The starting design was a 116-residue nanobody (VHH) with no reliably defined position on its target, a ketosteroid isomerase family protein from an unclassified Pseudomonas, possibly represented here by a single domain. No experiments stand behind these structures or binding outcomes; all are predictions.

Target sequence: MMINLQSLILPFIRSFYGEVICSPKRLAGLYCEGSVYYAAGNALKGTPEIVQGLEWRSQMTHQIHSSNILPYGDALLVVVIGELIGADTGARQCFYETFVIVQQSEGRVNVSCQSFLVGGDKLL

Starting nanobody: EVKLVESGGGLVQPGGSLRLSCAASGSISSYFAIGWYRQTPGKQRDLVADIYSDGIIDYGDSVKGRFTISRDNTKNTVYLQMNSLKPEDTAVYYCYGLEADFRIYWGQGTQVTVSS

Backbone model:
């Protein structure tokens, strides 16, 4: 039975942000060899690099403010806007994160592309 | 491999109560999210309630205050206590799980009918 990806995207988003704070290694199943994660001017490719590149985010609280979900071909484009909050300092920075999400056979959900922007450069 | 099996559906009068169970074949403590959606004919599945791995619970607006979701990790079972049932709650109730490999699993559904 085909899953309705759009109706389940909110649990996906919440699960991503819950796990990135607690256990970034548990996010490995989200990625594949062709996945790309763009952060801090770097492109990380493939599951091991991406998961390692997510590890620093476990030091931050992520507060979600809004999201948009845009169907695009066989994929969903998900845009999330929120704040990073430093656990030690309480310092706040806006973040802007985009996921290109594809549905694989048998209900598997993958991120093919992901972009994470922090701070004032979100306006560029 | 992973199977979710619902039980506890049936016919009940308005104002009555039912308790649904969802038994998982694997450990539910590894799920990113697990919970319940419901579907009436011709409509999309709507969220009823779910529990996330961080312990946060979310409810659909129409069931807040009347339904309670809970889980028992030792029995690998998720429960939905449904009180003050209304005819509008008539639907097929599906258990779902988003497991650690980011696969979405659905149960086969259990019918709940609220009618005089």
């Amino acid at each position: 039975m085909m899953i309705n990806l759009q109706s389940l995207i909110l649990p996906f988003i919440r699960s991503f942000y819950g796990e990135v704070i607690c256990s970034p290694k548990r996010l490995a199943g989200l990625y594949c060899e062709g996945s790309v994660y763009y952060a801090a001017g770097n492109a990380l490719k493939g599951t091991p690099e991406i998961v390692q590149g997510l590890e620093w985010r476990s030091q931050m609280t992520h507060q979600i403010h809004s999201s948009n979900i845009l169907p695009y071909g066989d994929a969903l484009l998900v845009v999330v806007i929120g704040e990073l909050i430093g656990a030690d300092t309480g310092a706040r920075q806006c973040f802007y994160e985009t996921f290109v999400i594809v549905q694989q056979s048998e209900g598997r959900v993958n991120v093919s592309c992901q972009s994470f922007l922090v701070g004032g450069d979100k306006l560029l | 491999e992973v199977k979710l099996v619902e039980s506890g559906g049936g016919l009940v009068q308005p104002g009555g109560s039912l308790r649904l169970s969802c038994a998982a074949s694997g450990s539910i403590s590894s799920y990113f999210a697990i919970g319940w959606y419901r579907q009436t004919p011709g409509k999309q599945r709507d969220l009823v309630a779910d529990i996330y791995s961080d312990g946060i619970i979310d409810y659909g607006d129409s069931v807040k205050g009347r339904f309670t979701i809970s889980r028992d990790n030792t029995k690998n079972t998720v429960y939905l206590q449904m009180n003050s049932l209304k005819p509008e709650d008539t639907a097929v109730y599906y258990c779902y799980g988003l497991e650690a490999d980011f696969r979405i699993y659905w149960g086969q559904g259990t019918q709940v009918t609220v009618s005089s």

Residues were numbered sequentially along each chain, not by an antibody scheme. All changes were made in the binder, and each round was built on and compared with the best design so far, termed the reference.

Round 1 introduced p.Phe32Tyr in CDR1, where the original residue had no assignable contacts. Relative to the reference, the change was predicted to make a poorer binder. The pose remained uncertain, so the cost of the added hydroxyl could not be traced.

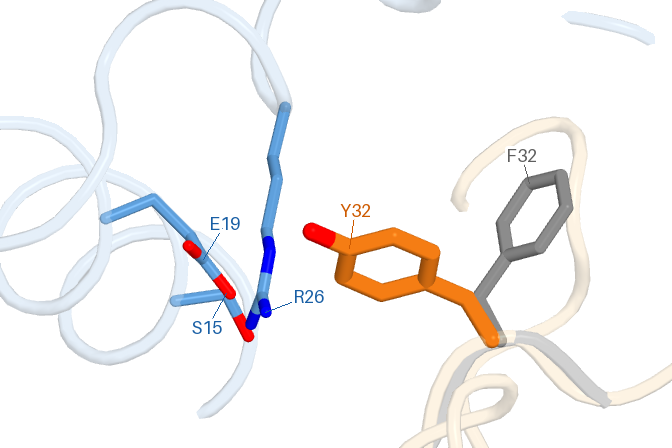
p.Phe32Tyr near target Ser15, Glu19 and Arg26, with the old binder laid onto the new pose (old side chain gray, new orange, target residues blue). Dashes in these pictures mark polar contacts in a single prediction; the description keeps to bonds found in a majority of the models.

Round 2 made p.Leu98Lys in CDR3, where leucine likewise had no known partners. Once it was introduced, the binder became weaker in the model. No dependable pose emerged, although burying a charge in place of a hydrocarbon side chain is generally costly.

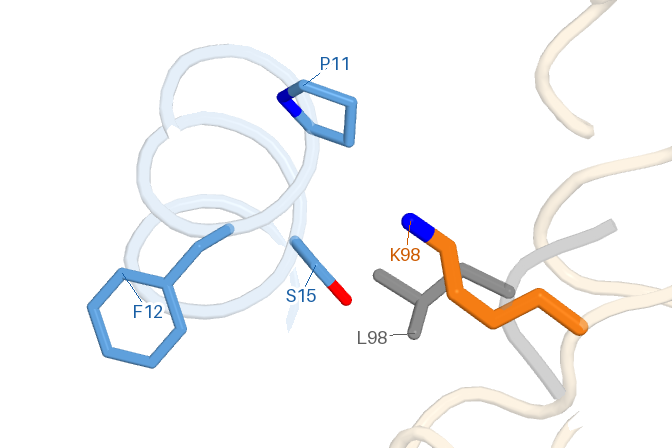
p.Leu98Lys with target Pro11, Phe12 and Ser15.

Round 3 combined p.Phe32Gly+p.Phe102Ile, removing aromatic rings of undefined contact from CDR1 and CDR3. The variant was predicted to be a poorer binder than the reference. Its placement was unresolved, and the loss could not be assigned to either change.

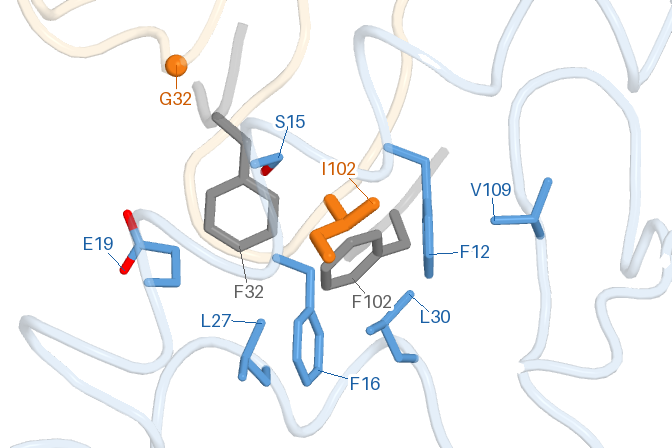
p.Phe32Gly+p.Phe102Ile with target Phe12, Ser15, Phe16, Glu19, Leu27, Leu30 and Val109.

Round 4 tested p.Tyr52Arg at a CDR2 position with no established contacts. This rendered the modelled binder less sticky toward the target. Docking stayed ambiguous, leaving open whether the missing ring or the new positive charge was responsible.

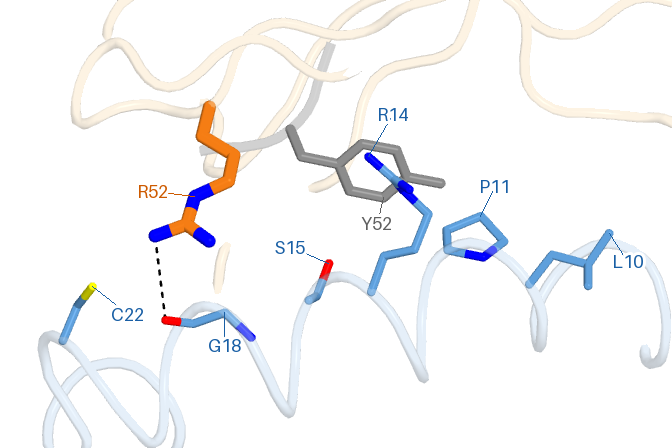
p.Tyr52Arg with target Leu10, Pro11, Arg14, Ser15, Gly18 and Cys22.

Round 5 applied p.Asp54Glu to CDR2, where aspartate had no identifiable partner. The predicted outcome was essentially no change in affinity. Glu54 lay close to target Glu19, a pairing of like charges that probably offered the longer side chain nothing to gain. The change was not kept.

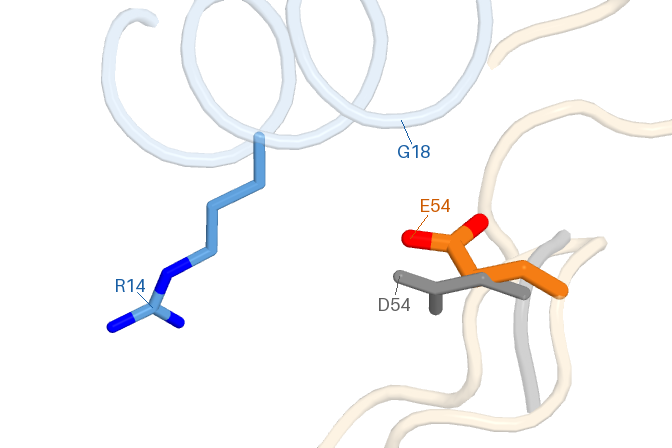
p.Asp54Glu with target Arg14 and Gly18.

Round 6 paired p.Tyr52Lys+p.Asp54Gln, at CDR2 sites whose contacts were still undefined. Relative to the reference, the pair made a poorer predicted binder. No secure pose was obtained. The result echoed the earlier cationic replacement of Tyr52, but the two changes could not be separated.

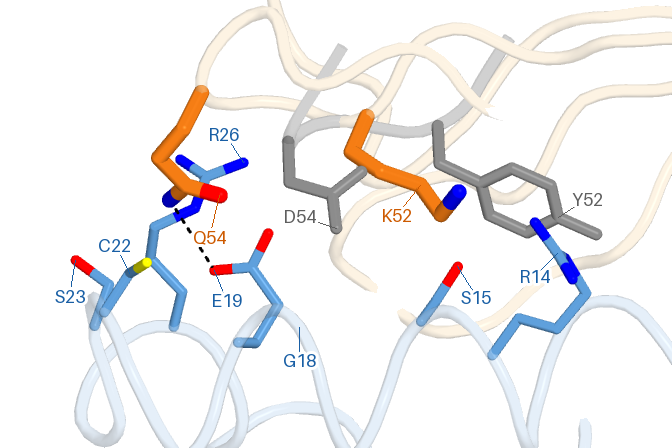
p.Tyr52Lys+p.Asp54Gln with target Arg14, Ser15, Gly18, Glu19, Cys22, Ser23 and Arg26.

Round 7 brought p.Leu98Ile+p.Ala100Tyr into CDR3, where neither original residue could be placed against the target. With these changes, the binder was computed to be weaker. The complex remained ill defined, and either the β-branched isoleucine or the bulky tyrosine could have been at fault.

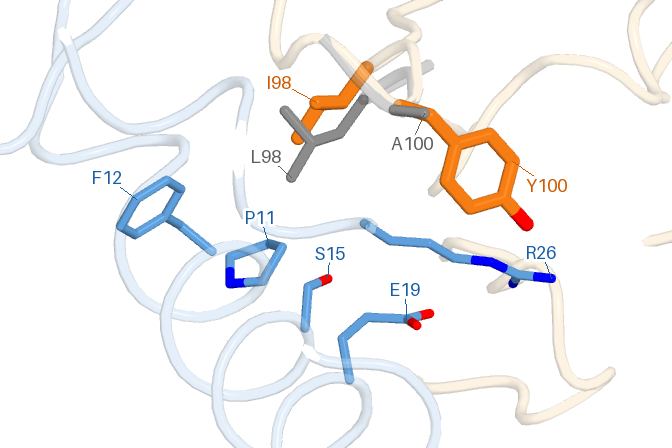
p.Leu98Ile+p.Ala100Tyr with target Pro11, Phe12, Ser15, Glu19 and Arg26.

Round 8 revisited the unplaced Leu98 with p.Leu98Thr. The model indicated a likely poorer binder than the reference, again without a trustworthy pose. Charged and β-branched replacements had now all accompanied losses, suggesting that both the shape and the nonpolar character of leucine mattered.

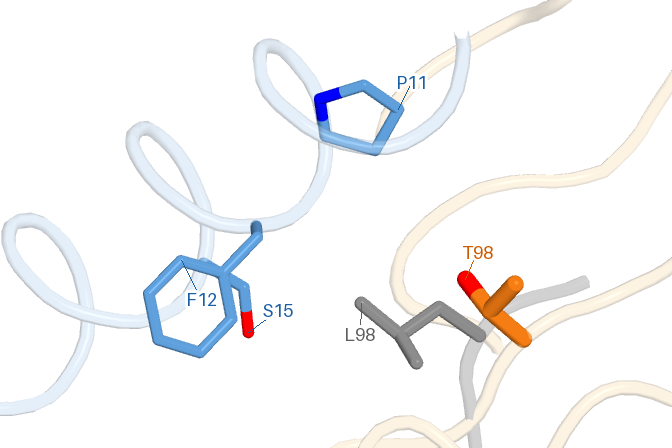
p.Leu98Thr with target Pro11, Phe12 and Ser15.

Round 9 removed the side chain of Tyr52, still without known partners, through p.Tyr52Gly. This was predicted to render the binder less sticky toward the target. No contacts could be read, but losses with both glycine and long cationic residues pointed to a role for the tyrosine itself.

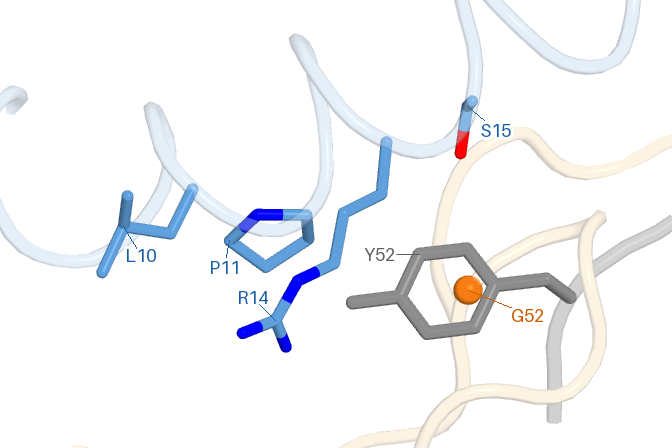
p.Tyr52Gly with target Leu10, Pro11, Arg14 and Ser15.

Round 10 introduced p.Ile56Asp in CDR2, where isoleucine had no defined contacts. Predicted affinity was about unchanged. Asp56 lay against target Arg14 and formed a salt bridge with it, but exposed ion pairs often barely repay the cost of shedding water. The starting design remained the reference.

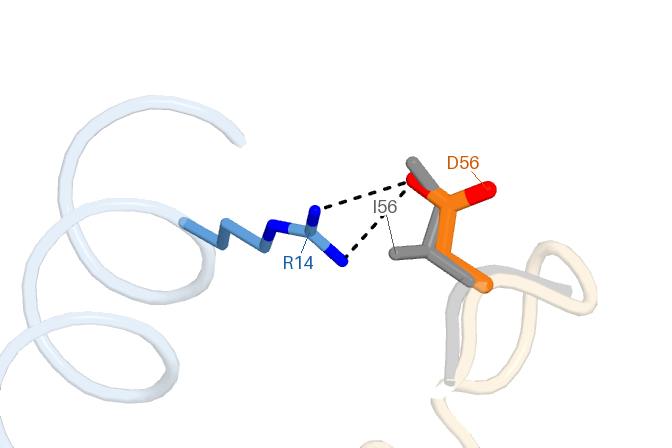
p.Ile56Asp with target Arg14, the old binder laid onto the new pose.

Round 11 made p.Phe32Leu, replacing the CDR1 ring whose contacts had never been resolved. Relative to the reference, the change made a better predicted binder, and it was carried forward. Leu32 rested against Ser15 and Glu19 on a target helix. Given the losses with tyrosine and, in a double change, glycine, a medium-sized aliphatic side chain plausibly fitted this surface best.

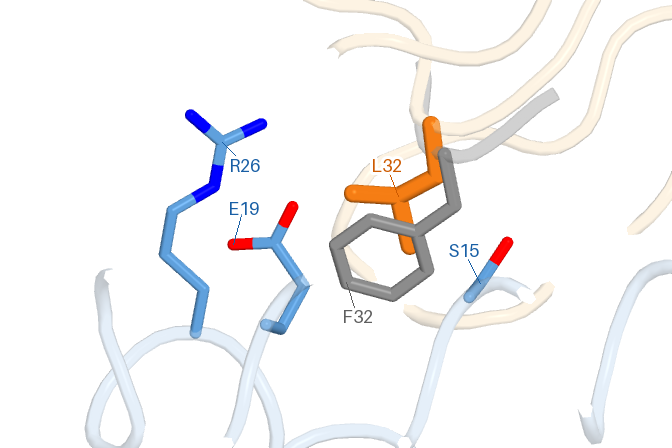
p.Phe32Leu with target Ser15, Glu19 and Arg26.

Round 12 tested p.Phe102Trp in CDR3. In the new reference, Phe102 sat among target Phe12, Ser15, Leu27, Gly29 and Leu30. Once tryptophan was introduced, the modelled binder became tighter, and the change was retained. Trp102 kept those neighbors, reached Phe16, hydrogen-bonded to the backbone of target Arg26 and paired its main chain with that of target Val109. The larger indole probably filled this mostly hydrophobic pocket better while supplying an NH donor that phenylalanine lacks.

The surrounding loop contacts also shifted. Binder Arg103 gained a salt bridge to target Glu106 and contact with Gly107. Binder Ile104 exchanged target Phe12 for Val109, and binder Leu98 left target Pro11 and Phe12.

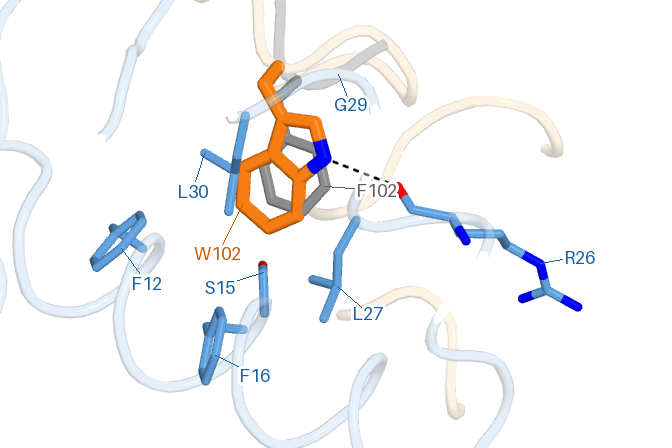
p.Phe102Trp with target Phe12, Ser15, Phe16, Arg26, Leu27, Gly29 and Leu30.

Round 13 applied p.Asp101Leu to CDR3, where the backbone of Asp101 had hydrogen-bonded to target Arg108. The variant was predicted to be a poorer binder than the reference. Leu101 only grazed target Gly29 and Arg108, and the salt bridge from binder Arg103 to target Glu106 disappeared. Polar interactions seemed to have been surrendered for little nonpolar contact.

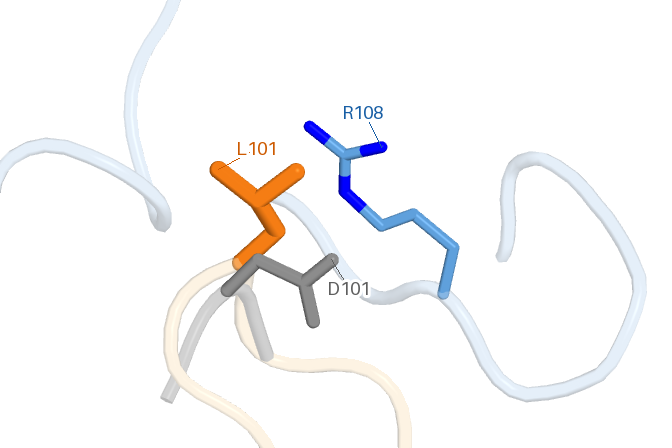
p.Asp101Leu with target Arg108.

Round 14 combined p.Asp101Leu+p.Arg103Pro. Besides the Asp101 bond to target Arg108, the reference had Arg103 ion-paired with target Glu106 and lying against Gly107 and the similarly charged Arg108. The pair rendered the modelled binder far less sticky, and the pose became indeterminate. Because the loss exceeded that of p.Asp101Leu alone, proline was implicated. It removed the arginine contacts and may have distorted a segment that paired with the target through its backbone.

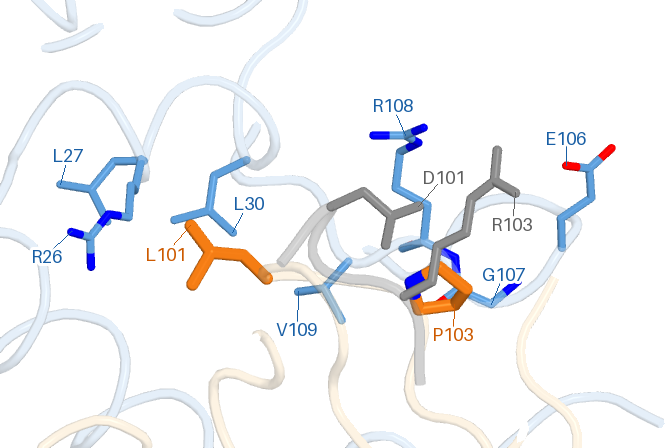
p.Asp101Leu+p.Arg103Pro laid onto the earlier design's pose, with target Arg26, Leu27, Leu30, Glu106, Gly107, Arg108 and Val109.

Round 15 made p.Asp101Asn, again at the residue whose main chain bonded to target Arg108. No real change in affinity was predicted, and the reference stood. Asn101 merely brushed target Gly29 and no longer made that bond. Neither the bond nor the negative charge therefore appeared essential, at least when a small polar residue remained.

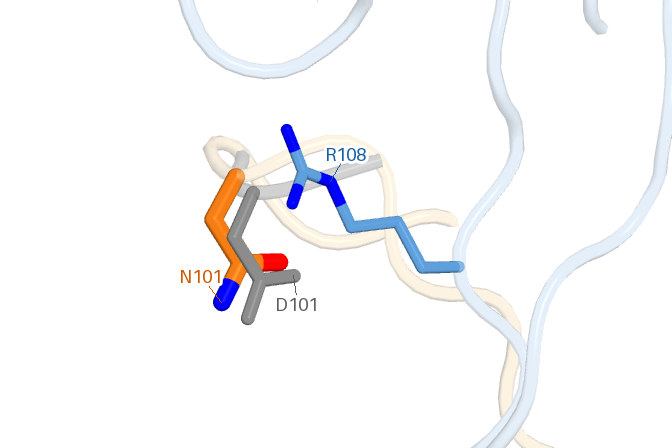
p.Asp101Asn with target Arg108.

Round 16 introduced p.Trp102Leu, replacing the indole that occupied the pocket around target Phe12, Phe16, Leu27 and Leu30 and bonded to the Arg26 backbone. Relative to the reference, this made a far poorer predicted binder, which could no longer be placed reliably. Hydrophobicity alone appeared insufficient, as leucine offered neither the broad ring surface nor the side-chain donor.

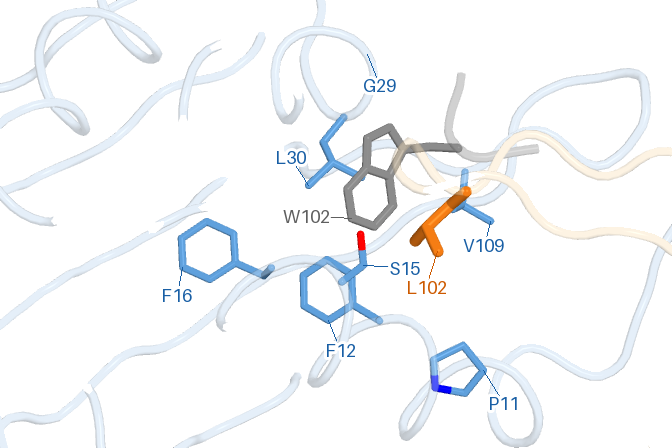
p.Trp102Leu with target Pro11, Phe12, Ser15, Phe16, Gly29, Leu30 and Val109.

Round 17 paired p.Asp54Gln+p.Asp101Leu. Asp54 had made no persistent target contact, while Asp101 had its backbone bond to target Arg108. With both changes, the binder was computed to be neither tighter nor weaker, and the pair was not kept. Gln54 settled against target Gly18 and Cys22 and hydrogen-bonded to Glu19, and the backbone of binder Ser30 gained a bond to target Arg26. Leu101 again made only glancing contact. Since p.Asp101Leu alone had been unfavorable, glutamine apparently offset its cost.

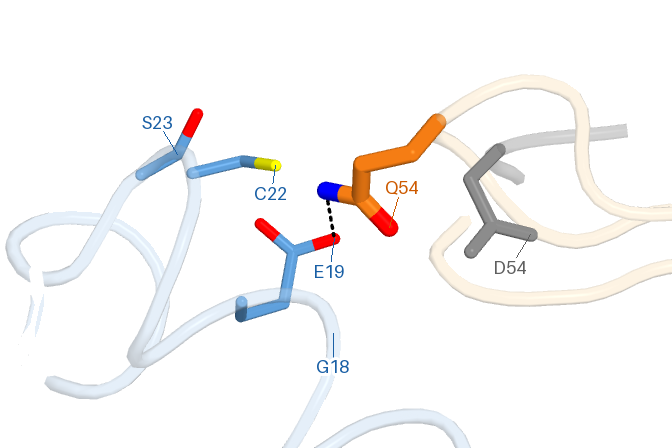
p.Asp54Gln with target Gly18, Glu19, Cys22 and Ser23.

Round 18 combined p.Asp101Leu+p.Ile104Phe in CDR3. Asp101 had bonded to target Arg108, and Ile104 had touched target Leu8 and Val109 while pairing its backbone with Gly107. The variant was predicted to be a far better binder and became the reference, with both changes carried forward.

Phe104 preserved the isoleucine's interactions and extended to target Pro11 and Phe12. Leu101 remained marginal, and binder Arg103 lost its salt bridge to target Glu106. Comparison with p.Asp101Leu alone attributed the gain to phenylalanine, whose ring probably covered more of the nonpolar surface between the target's helix and strand. It was not tested without Leu101.

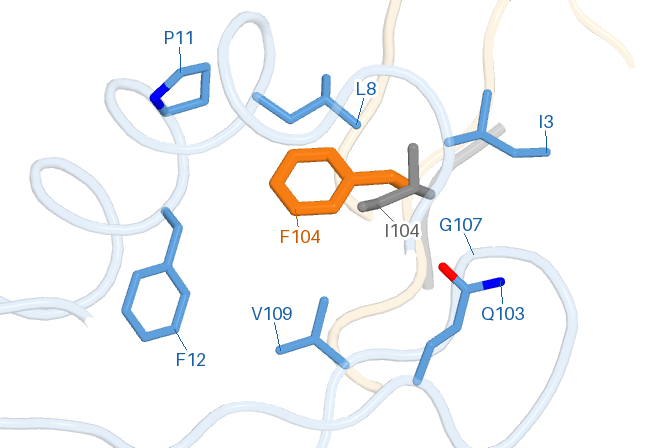
p.Ile104Phe with target Ile3, Leu8, Pro11, Phe12, Gln103, Gly107 and Val109.

Round 19 introduced p.Asp54Gln+p.Ile56Ser in CDR2, where Asp54 lacked a lasting partner and Ile56 only skimmed target Arg14. The pair rendered the modelled binder stickier toward the target and was retained. Gln54 again met target Gly18 and Cys22 and hydrogen-bonded to Glu19, plausibly because a neutral amide can donate to a carboxylate that would repel an acid. Ser56 had no consistent contact, but binder Asp58 now lay against target Arg14. The individual contributions of the two changes were not isolated.

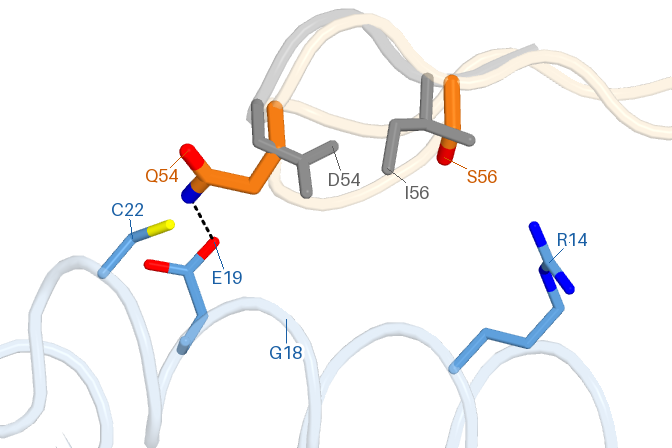
p.Asp54Gln+p.Ile56Ser with target Arg14, Gly18, Glu19 and Cys22.

This variant was the best design overall, with a confidently modelled interface and far better predicted binding than the start. It carried p.Phe32Leu+p.Asp54Gln+p.Ile56Ser+p.Asp101Leu+p.Phe102Trp+p.Ile104Phe.

Final nanobody: EVKLVESGGGLVQPGGSLRLSCAASGSISSYLAIGWYRQTPGKQRDLVADIYSQGSIDYGDSVKGRFTISRDNTKNTVYLQMNSLKPEDTAVYYCYGLEALWRFYWGQGTQVTVSS

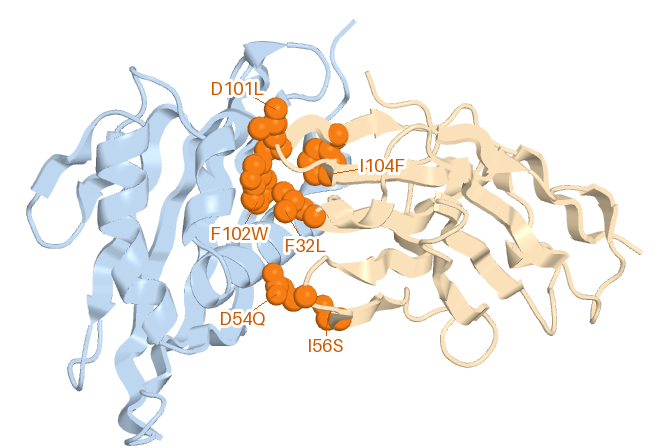
The final complex, with the target pale blue, the binder pale orange and side chains that differ from the start shown as orange spheres.

Taken together, the predictions favored large aromatic residues in CDR3, set into the target's hydrophobic surface. Binder position 102 was best served by tryptophan, in the pocket formed by target Phe12, Ser15, Phe16, Leu27, Gly29 and Leu30. Position 104 favored phenylalanine, which finally contacted target Leu5, Leu8, Pro11, Phe12 and Val109. Both residues also paired backbones with the target, at Val109 and Gly107 respectively. Binder Tyr37, Tyr96 and Trp106, never varied, extended the aromatic cover around target Leu8.

Along the target helix, the models favored leucine at binder position 32 and a neutral hydrogen-bond donor, glutamine, at 54, both beside target Glu19. They also favored keeping binder Tyr52, which lay on target Pro11 and Arg14, and binder Leu98, although the final contacts did not explain the latter. Binder Asp58 supplied a salt bridge to target Arg14. Position 56 appeared permissive, and Leu101 showed no benefit of its own despite a backbone bond to target Arg108 in the final model. The predictions argued against an aliphatic residue at binder position 102, proline at 103, an aromatic ring at 32, glycine or a positive charge at 52, and an acid at 54 facing target Glu19.